The target is a bacterial Fe-S metabolism associated domain-containing protein.

Target sequence: MSKIEKWRDEFSFLEGNDRLMYIIDLAKNKTSLPVELRTEDRLVKGCMSQIWIDVGLVEDIVRVYYDSDAMITKGITSVICDCFSDISLSEALAITRDDLNQLGIKELLTAQRRNGLSSLIGNIQTRLQRL

Starting antibody Fv, with the heavy chain (HC) and light chain (LC) each numbered sequentially: VH: EVQLVESGGGLVQPGGSLRLSCAASGFDVDVNWMHWVRQAPGKGLEWVASIYPILDDISYADSVKGRFTISADTSKNTAYLQMNSLRAEDTAVYYCARQGKRRHRRSPYVPFEYWGQGTLVTVSS VL: DIQMTQSPSSLSASVGDRVTITCRASQSVRKHGLAWYQQKPGKAPKLLIYSTDTLQSGVPSRFSGSRSGTDFTLTISSLQPEDFATYYCQQRNGSGIWTFGQGTKVELK

Folding the sequences together gives this model.
């Protein structure tokens, strides 16, 4: 089961505002980027909340590291980053915005948060292309 | 341990106001759905209002819309129900409830899992 | 709006009886949106079943829930002395509005 299929399955038990509550609950105790690595070059531009991203390879498997200063943003970031993580570089490069739209997260967000989501995805994709 | 303690009930005249408090312990109000449910004497349960404080996401029953205001003070870990323009039909025991969490990644959220003991509001001349 | 109509409004039963309470929705309700509560006089309601048929932790297995179309059923397979109470169904619509049924009082015969 792909990461996107896994998340769709988990969200399928939830409706409306319960999906937002789950996204917030995901932010609790989640981060993968040490606080000392919250640097300007890792900061995602075009987001109201601060999001830090870094991407790397461990034995040809993608790892996406992240942190954020707001719980809703951190929850969203954790789900998006997971979709690119623990898979091969070629698999991660093949993920499209349309694939990620299947999660149904975009519909839950304000226009400004949708712009932030778009910037996050673009940042991850750009970093993957530089590997 | 999850606890919910309501306070602020009492006797009030029609057209008056009261503010109910729901002091929470054992969890963070900011990231939980909080609900008010009332029960008139000898009658059934009626949902009144809900708040998810971190998003300021609020819903009201039609019977109270425009008269009641639900809110939360996360620094005091307390939810409130401000009741204005009170009517005789608002006479009830008012319960505070918290929505439960998911048991598993492949399950719905548990609905009103935790309840306070209620506070009586009497609207009478 | 979805109305939830419980039947019967009250019933008399003996310890050991099988008791069935029905909650009818005025329109389709999702399986995950339906719950059952027990309330004893002077006490707050207690969650028994959620998602139509999932028992809350600590609830005895003699309680069960089921659905047929828009009819939802709470069954107590063998009534115990502590089960004399009022029972409410509850549903949630997609807009975050909650509705309770009017209640069913289960009394000692």
């Amino acid at each position: 089961m792909s990461k996107i299929e896994k998340w769709r399955d988990e969200f399928s038990f939830l409706e409306g505002n319960d999906r937002l509550m789950y996204i917030i609950d995901l932010a609790k105790n989640k981060t993968s980027l040490p606080v000392e690595l919250r640097t300007e070059d890792r900061l995602v531009k075009g987001c109201m909340s601060q999001i830090w991203i870094d991407v790397g390879l461990v034995e040809d498997i993608v790892r996406v590291y992240y942190d954020s200063d707001a719980m809703i943003t951190k929850g969203i970031t954790s789900v998006i980053c997971d979709c690119f993580s623990d898979i091969s570089l070629s698999e991660a490069l093949a993920i499209t915005r349309d694939d990620l739209n299947q999660l149904g997260i975009k519909e839950l967000l304000t226009a400004q948060r949708r712009n932030g989501l778009s910037s996050l995805i673009g940042n991850i994709q750009t970093r993957l292309q530089r590997l | 341990e999850v606890q919910l303690v309501e306070s602020g009930g009492g006797l009030v005249q029609p057209g008056g106001s009261l503010r109910l408090s729901c002091a929470a312990s054992g969890f963070d109000v900011d990231v939980n759905w909080m609900h008010w449910v009332r029960q008139a004497p000898g009658k059934g349960l009626e949902w009144v209002a809900s708040i998810y404080p971190i998003l300021d996401d609020i819903s009201y029953a039609d019977s109270v819309k425009g008269r009641f205001t639900i809110s939360a003070d996360t620094s005091k870990n307390t939810a409130y129900l401000q009741m204005n323009s009170l009517r005789a039909e608002d006479t009830a025991v008012y319960y505070c409830a918290r929505q439960g969490k998911r048991r598993h990644r492949r399950s719905p959220y548990v609905p009103f899992e935790y309840w306070g003991q209620g506070t009586l509001v009497t609207v009478s001349s | 709006d979805i109305q939830m109509t419980q039947s019967p409004s009250s019933l008399s039963a003996s310890v050991g009886d099988r008791v069935t309470i029905t909650c009818r929705a005025s329109q389709s309700v999702r399986k995950h949106g339906l719950a059952w509560y027990q309330q004893k006089p002077g006490k707050a309601p207690k969650l028994l079943i959620y998602s139509t048929d999932t028992l809350q932790s600590g609830v005895p297995s003699r309680f069960s829930g089921s659905r047929s179309g828009t009819d939802f059923t709470l069954t107590i397979s063998s009534l115990q002395p502590e089960d004399f109470a009022t029972y409410y169904c509850q549903q949630r619509n997609g807009s975050g509005i909650w509705t309770f049924g009017q209640g069913t009082k289960v009394e000692l015969k």

All structures and effects on binding described here came from computation, not from experiments.

Trial 1 introduced HC S107G, which was predicted to diminish binding. This CDR-H3 serine had only grazed target F13 and L14, and the glycine made no stable contact. Elsewhere, HC I54 came away from target I24 and HC Y109 from target D18. With so little direct contact to lose, the cost may have come from a more flexible loop.

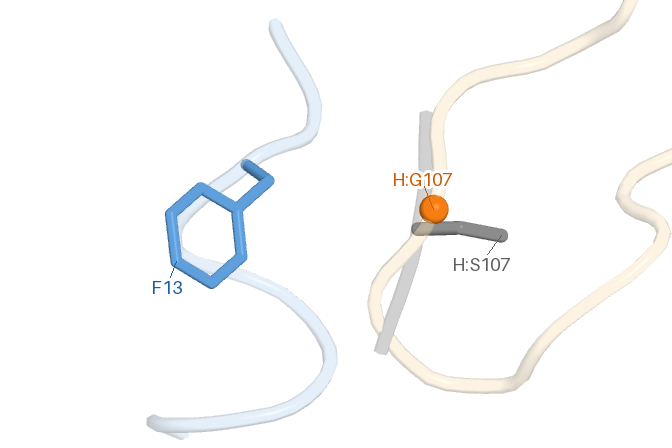
HC S107G beside target F13, with the old side chain in gray, the new one in orange and the target's residues in blue. Dashes in these pictures mark polar contacts in a single prediction; the text counts only contacts that most of the models share.

In trial 2, HC K101D left predicted binding essentially unchanged. The CDR-H3 lysine had formed a salt bridge with target D25. The aspartate sat near that like charge but paired with target K28 in a shifted pose, where HC V31 and N32 also hydrogen-bonded to K28. HC R102 lost its contacts with target E10 and L14. Gains and losses apparently balanced, and the parent sequence was kept.

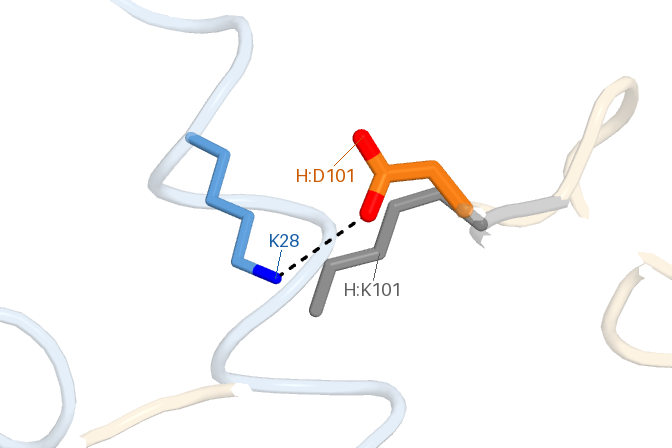
HC K101D with target K28, the old binder laid onto the new pose.

Trial 3 combined HC D57G+R106N, and the predicted effect was negative. Glycine removed the hydrogen bond from CDR-H2 to target N17. In CDR-H3, asparagine still lay against target F13 but could not replace the arginine's salt bridge with target D9. A new contact between HC P108 and target F13 evidently did not compensate, although the two mutations' shares could not be separated.

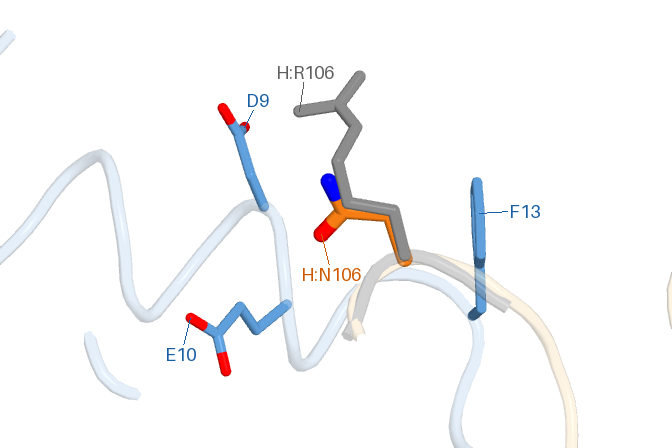
HC R106N with target D9, E10 and F13.

HC Y52D+Y109F, in trial 4, was predicted to diminish binding sharply, and no reliable complex emerged. HC Y52 in CDR-H2 had covered target M21 and I24, a nonpolar surface poorly suited to aspartate. HC Y109 in CDR-H3 had rested against target L14, D18, M21 and Y22, with hydrogen bonds to the Y22 backbone and to D25. Phenylalanine kept the ring but lacked the hydroxyl. Either change could have been responsible.

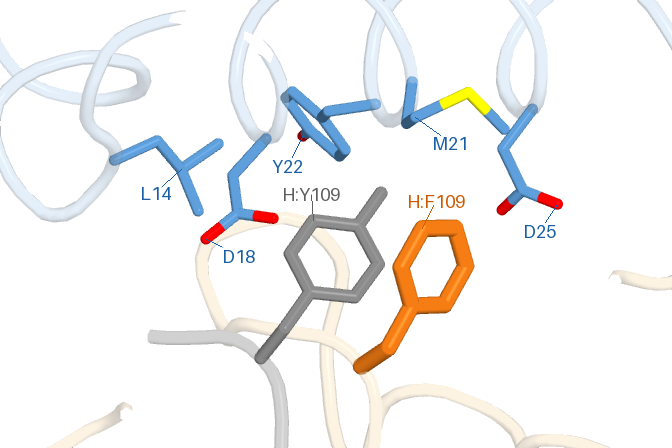
HC Y109F with target L14, D18, M21, Y22 and D25.

For HC R105E+Y109E in trial 5, the predicted effect was negative. HC R105 in CDR-H3 had formed a salt bridge with target E10. Glutamate put a like charge there instead, though it gained a hydrogen bond to target Y22. HC E109 held none of the tyrosine's contacts, and as the pose shifted, HC R102 lost its hold on the target E10 backbone and Y22. Repulsion and lost packing probably both contributed.

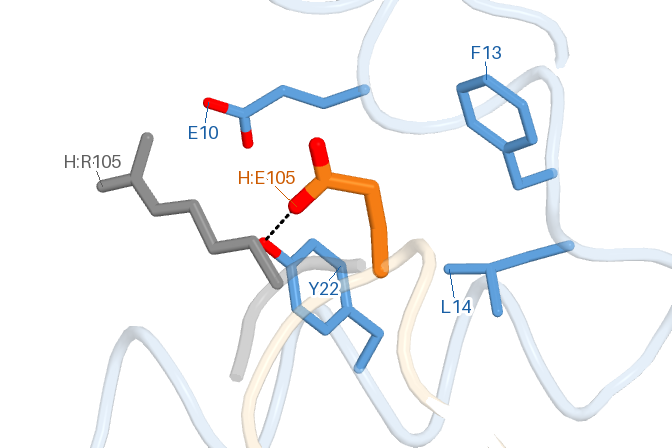
HC R105E with target E10, F13, L14 and Y22, the old binder laid onto the new pose.

Trial 6 tested HC W33N+L55Y+R102H. The predicted effect was strongly negative, with no dependable binding mode. In the parent sequence, HC W33 in CDR-H1 lay against target N17 and M21, HC L55 in CDR-H2 met target L20, and HC R102 reached target E10, L14 and Y22. Shrinking the tryptophan, enlarging the leucine and shortening the arginine altered all three loops at once, so no single cause could be assigned.

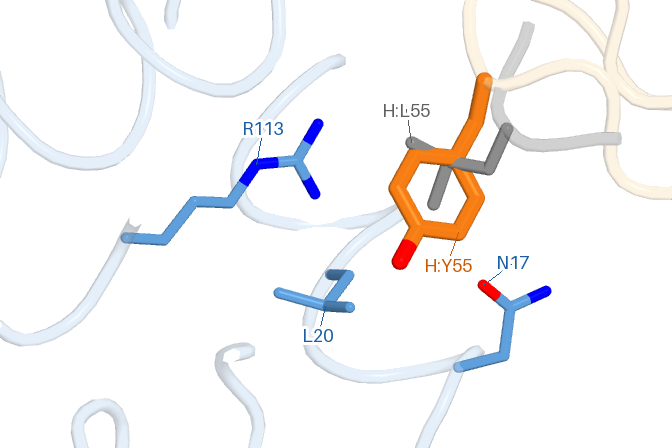
HC L55Y with target N17, L20 and R113.

Predicted binding stayed about level with HC K101D+R102Y+Y109E in trial 7. The pose shifted, and HC D101 again paired with target K28. HC E109 had no lasting contact, but HC Y102 took over much of the surface that HC Y109 had covered, packing against target M21, Y22 and D25 and hydrogen-bonding to D18 and D25. LC R30 lost its salt bridge with target E15. One tyrosine seemed to stand in for the other, and the parent sequence was retained.

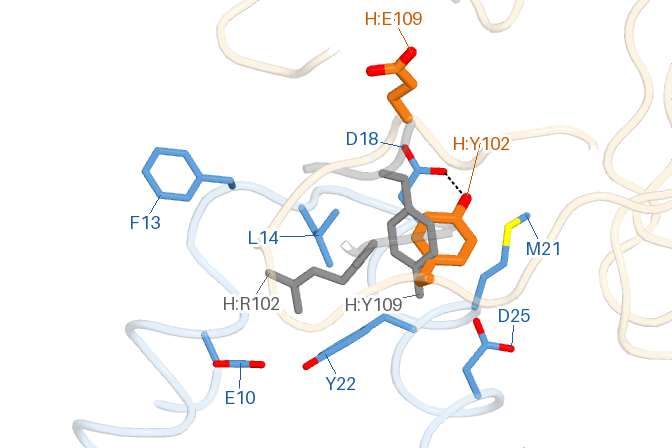
HC R102Y+Y109E with target E10, F13, L14, D18, M21, Y22 and D25.

Trial 8, HC D57E+R106S+Y109I, was predicted to diminish binding greatly and gave no credible placement on the target. The mutations lengthened the side chain that had hydrogen-bonded to target N17, removed the charge paired with target D9, and took away the ring beside target M21 and Y22. Their combined burden may have been too much for the interface.

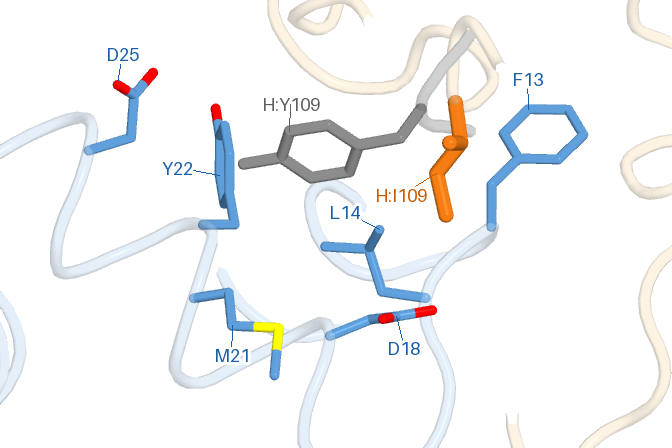
HC Y109I with target F13, L14, D18, M21, Y22 and D25.

In trial 9, HC Y52K had a strongly negative predicted effect, and the complex could no longer be modelled with confidence. This single mutation showed how much depended on the position. A flexible, charged lysine was presumably a poor substitute for a flat ring against target M21 and I24.

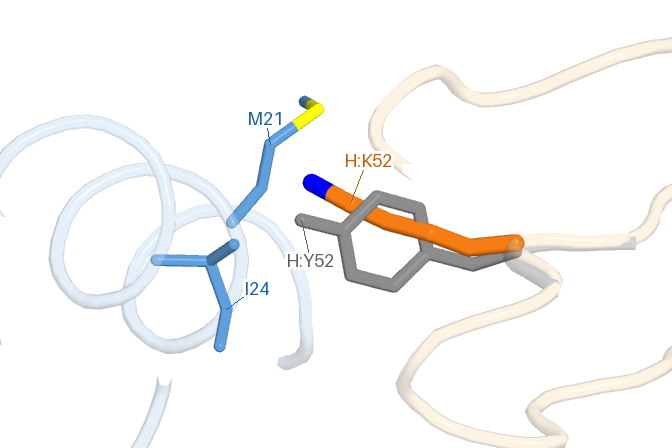
HC Y52K with target M21 and I24, the variant laid onto the earlier design's pose.

HC Y109I on its own, in trial 10, was predicted to diminish binding. Isoleucine still touched target L14 and D18 but lost the packing against M21 and Y22 and both hydrogen bonds. In this pose, a shorter nonpolar side chain apparently could not do the tyrosine's work. Because a complex still formed in the model, this mutation alone did not account for the larger drop in trial 8.

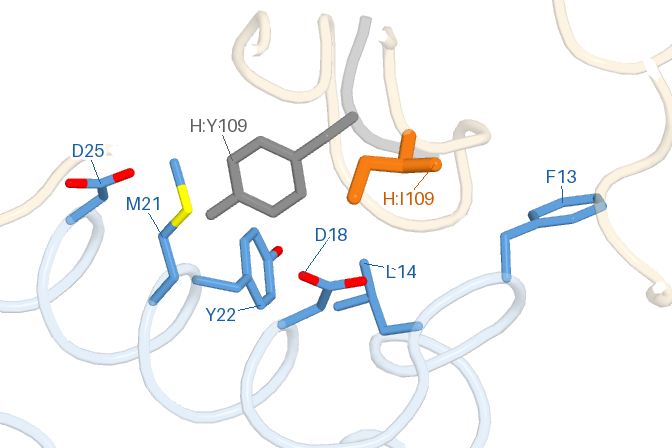
HC Y109I with target F13, L14, D18, M21, Y22 and D25.

Trial 11 combined HC Q99E+R105A with LC R30E and was predicted to boost binding, so it became the parent sequence. HC A105 gave up the salt bridge with target E10 but nestled against E10, L14 and Y22, with a backbone hydrogen bond to Y22. HC E99 in CDR-H3 lost the glutamine's faint contacts with target D18 and M21, and LC E30 in CDR-L1 lost the arginine's salt bridge with target E15.

The pose shifted, bringing HC D30 onto target M71 and HC L55 onto target M21, while HC I54 moved from target I24 to I72. HC Y109 no longer held a stable contact. The small alanine may have let the loop settle closer, but none of the mutations was tested alone.

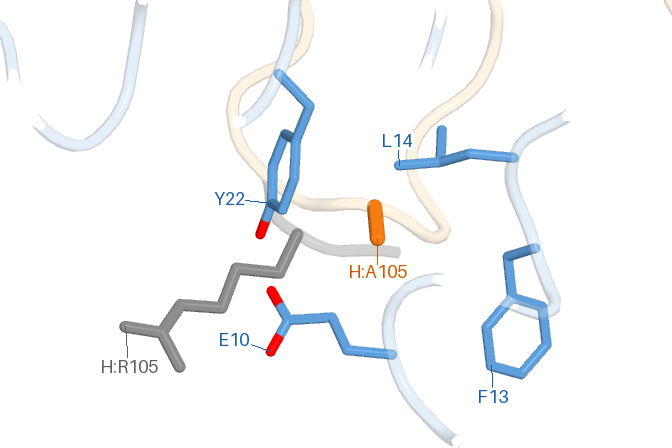
HC R105A with target E10, F13, L14 and Y22, the old binder laid onto the new pose.

With HC W33S+Y52W+I54M in trial 12, the predicted effect was strongly negative and the pose became uncertain. HC W33 and Y52 had both pressed against target M21, and HC I54 against target I72. Serine removed one ring, tryptophan enlarged the other, and methionine replaced a branched side chain with a flexible one. The patch seemed to need a particular shape as well as hydrophobicity, though the individual effects were unresolved.

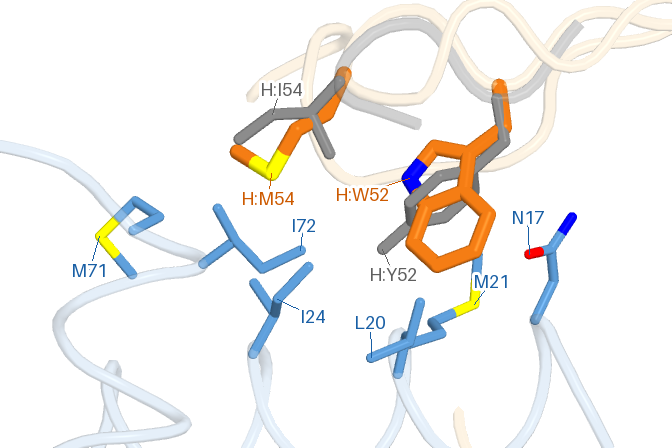
HC I54M+Y52W with target N17, L20, M21, I24, M71 and I72.

Trial 13 introduced HC D28G+L55F+R102Y, which was predicted to diminish binding severely and yielded no trustworthy complex. HC D28 in CDR-H1 had touched target M71, HC L55 had fitted against target N17, L20 and M21, and HC R102 had only brushed the target. As in trial 6, an aromatic ring may have been too bulky for the leucine's place, but the accompanying mutations left that unproven.

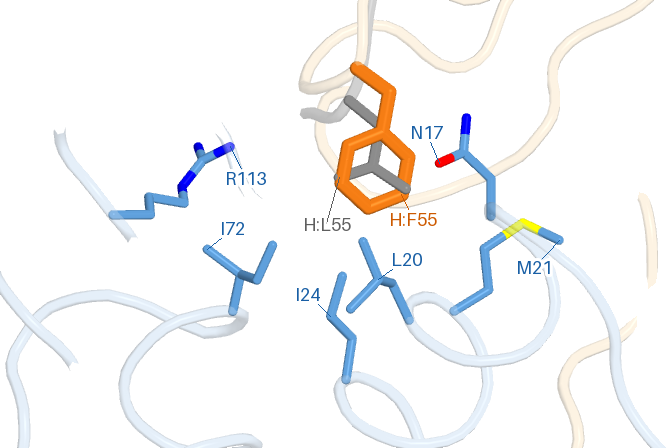
HC L55F with target N17, L20, M21, I24, I72 and R113.

The predicted effect of HC Y52L+L55R in trial 14 was also strongly negative, with no well-defined pose. Leucine removed the ring from target M21, while arginine brought a long, charged side chain to the largely nonpolar spot at target L20 and M21. Both changes plausibly disrupted the same packing.

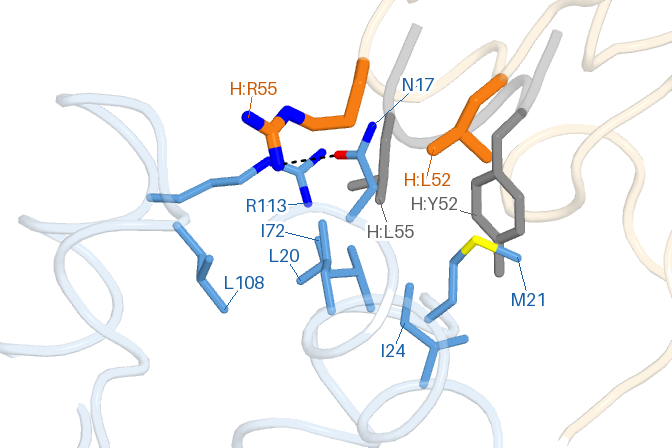
HC L55R+Y52L with target N17, L20, M21, I24, I72, L108 and R113.

In trial 15, HC Y109K was predicted to boost binding and was carried into the parent sequence. The tyrosine had been without a stable partner since trial 11, whereas lysine formed a salt bridge with target D18. HC R102 gained a salt bridge to the same residue. Unlike in trial 10, there was little packing to sacrifice, and the positive charge probably suited this acidic surface.

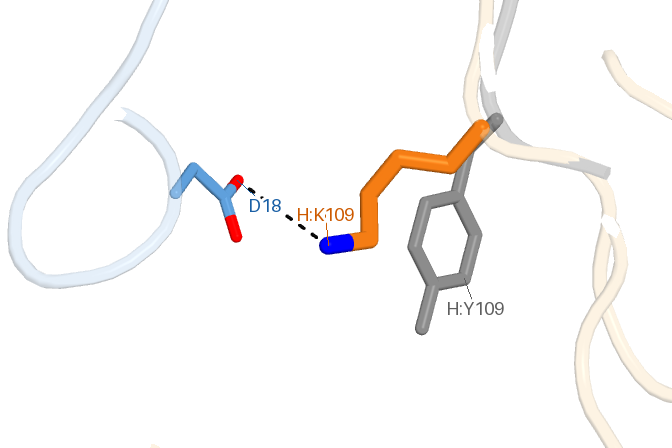
HC Y109K with target D18.

Trial 16 tested HC E99Q+H104S. The predicted effect was positive, and the variant became the parent sequence. Neither glutamate nor the restored glutamine at HC 99 held a stable contact, and serine at HC 104 in CDR-H3 merely skimmed target Y22, as histidine had. The HC R102 salt bridge with target D18 and the HC A105 hydrogen bond to target Y22 both disappeared. The contacts did not explain the gain.

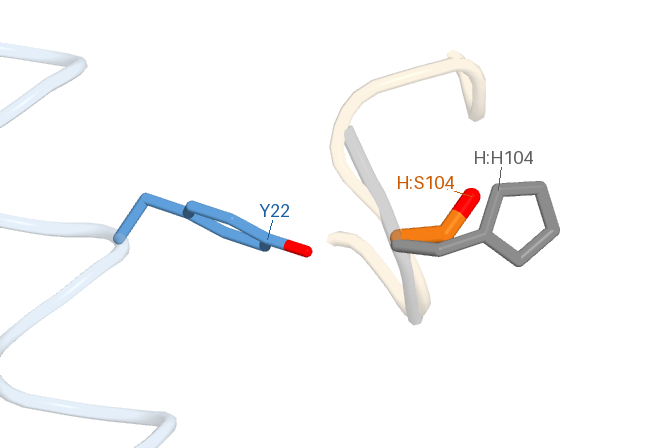
HC H104S with target Y22.

The best design carried HC H104S+R105A+Y109K and LC R30E. It had a confidently modelled interface and was predicted to bind far better than the starting antibody.

Final sequence: VH: EVQLVESGGGLVQPGGSLRLSCAASGFDVDVNWMHWVRQAPGKGLEWVASIYPILDDISYADSVKGRFTISADTSKNTAYLQMNSLRAEDTAVYYCARQGKRRSARSPKVPFEYWGQGTLVTVSS VL: DIQMTQSPSSLSASVGDRVTITCRASQSVEKHGLAWYQQKPGKAPKLLIYSTDTLQSGVPSRFSGSRSGTDFTLTISSLQPEDFATYYCQQRNGSGIWTFGQGTKVELK

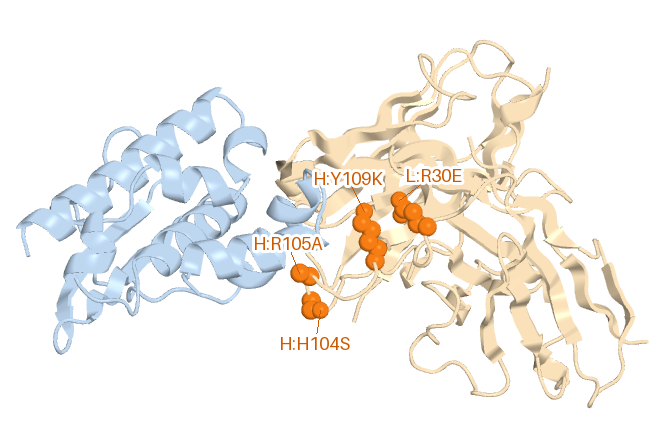
The whole final complex, with the target in pale blue, the binder in pale orange and the side chains that differ from the start as orange spheres.

Overall, the predictions favored close nonpolar packing around target M21, supplied by HC W33, Y52 and L55, with HC V31 and I54 extending it to target I24, M71 and I72. Every variant that replaced HC W33, Y52 or L55 lost its defined pose, although only Y52K was tested alone. That argued for keeping both rings and the leucine, and for avoiding charge or extra bulk there. At the edge of this patch, the favored designs kept the short HC D57 to hydrogen-bond with target N17.

Along the target's acidic stretch, the predictions favored positive side chains in CDR-H3: HC R106 for target D9, HC K109 for target D18 and HC K101 for target D25, where an aspartate reaching target K28 had been an even trade in the starting design. Not every acid needed a partner, since the best design had a small alanine at HC 105 against target E10, L14 and Y22. Glycine at HC 107 was disfavored in the starting design. The preference at HC 109 appeared to depend on the pose, with tyrosine favored while it packed against the target and lysine once that packing was gone.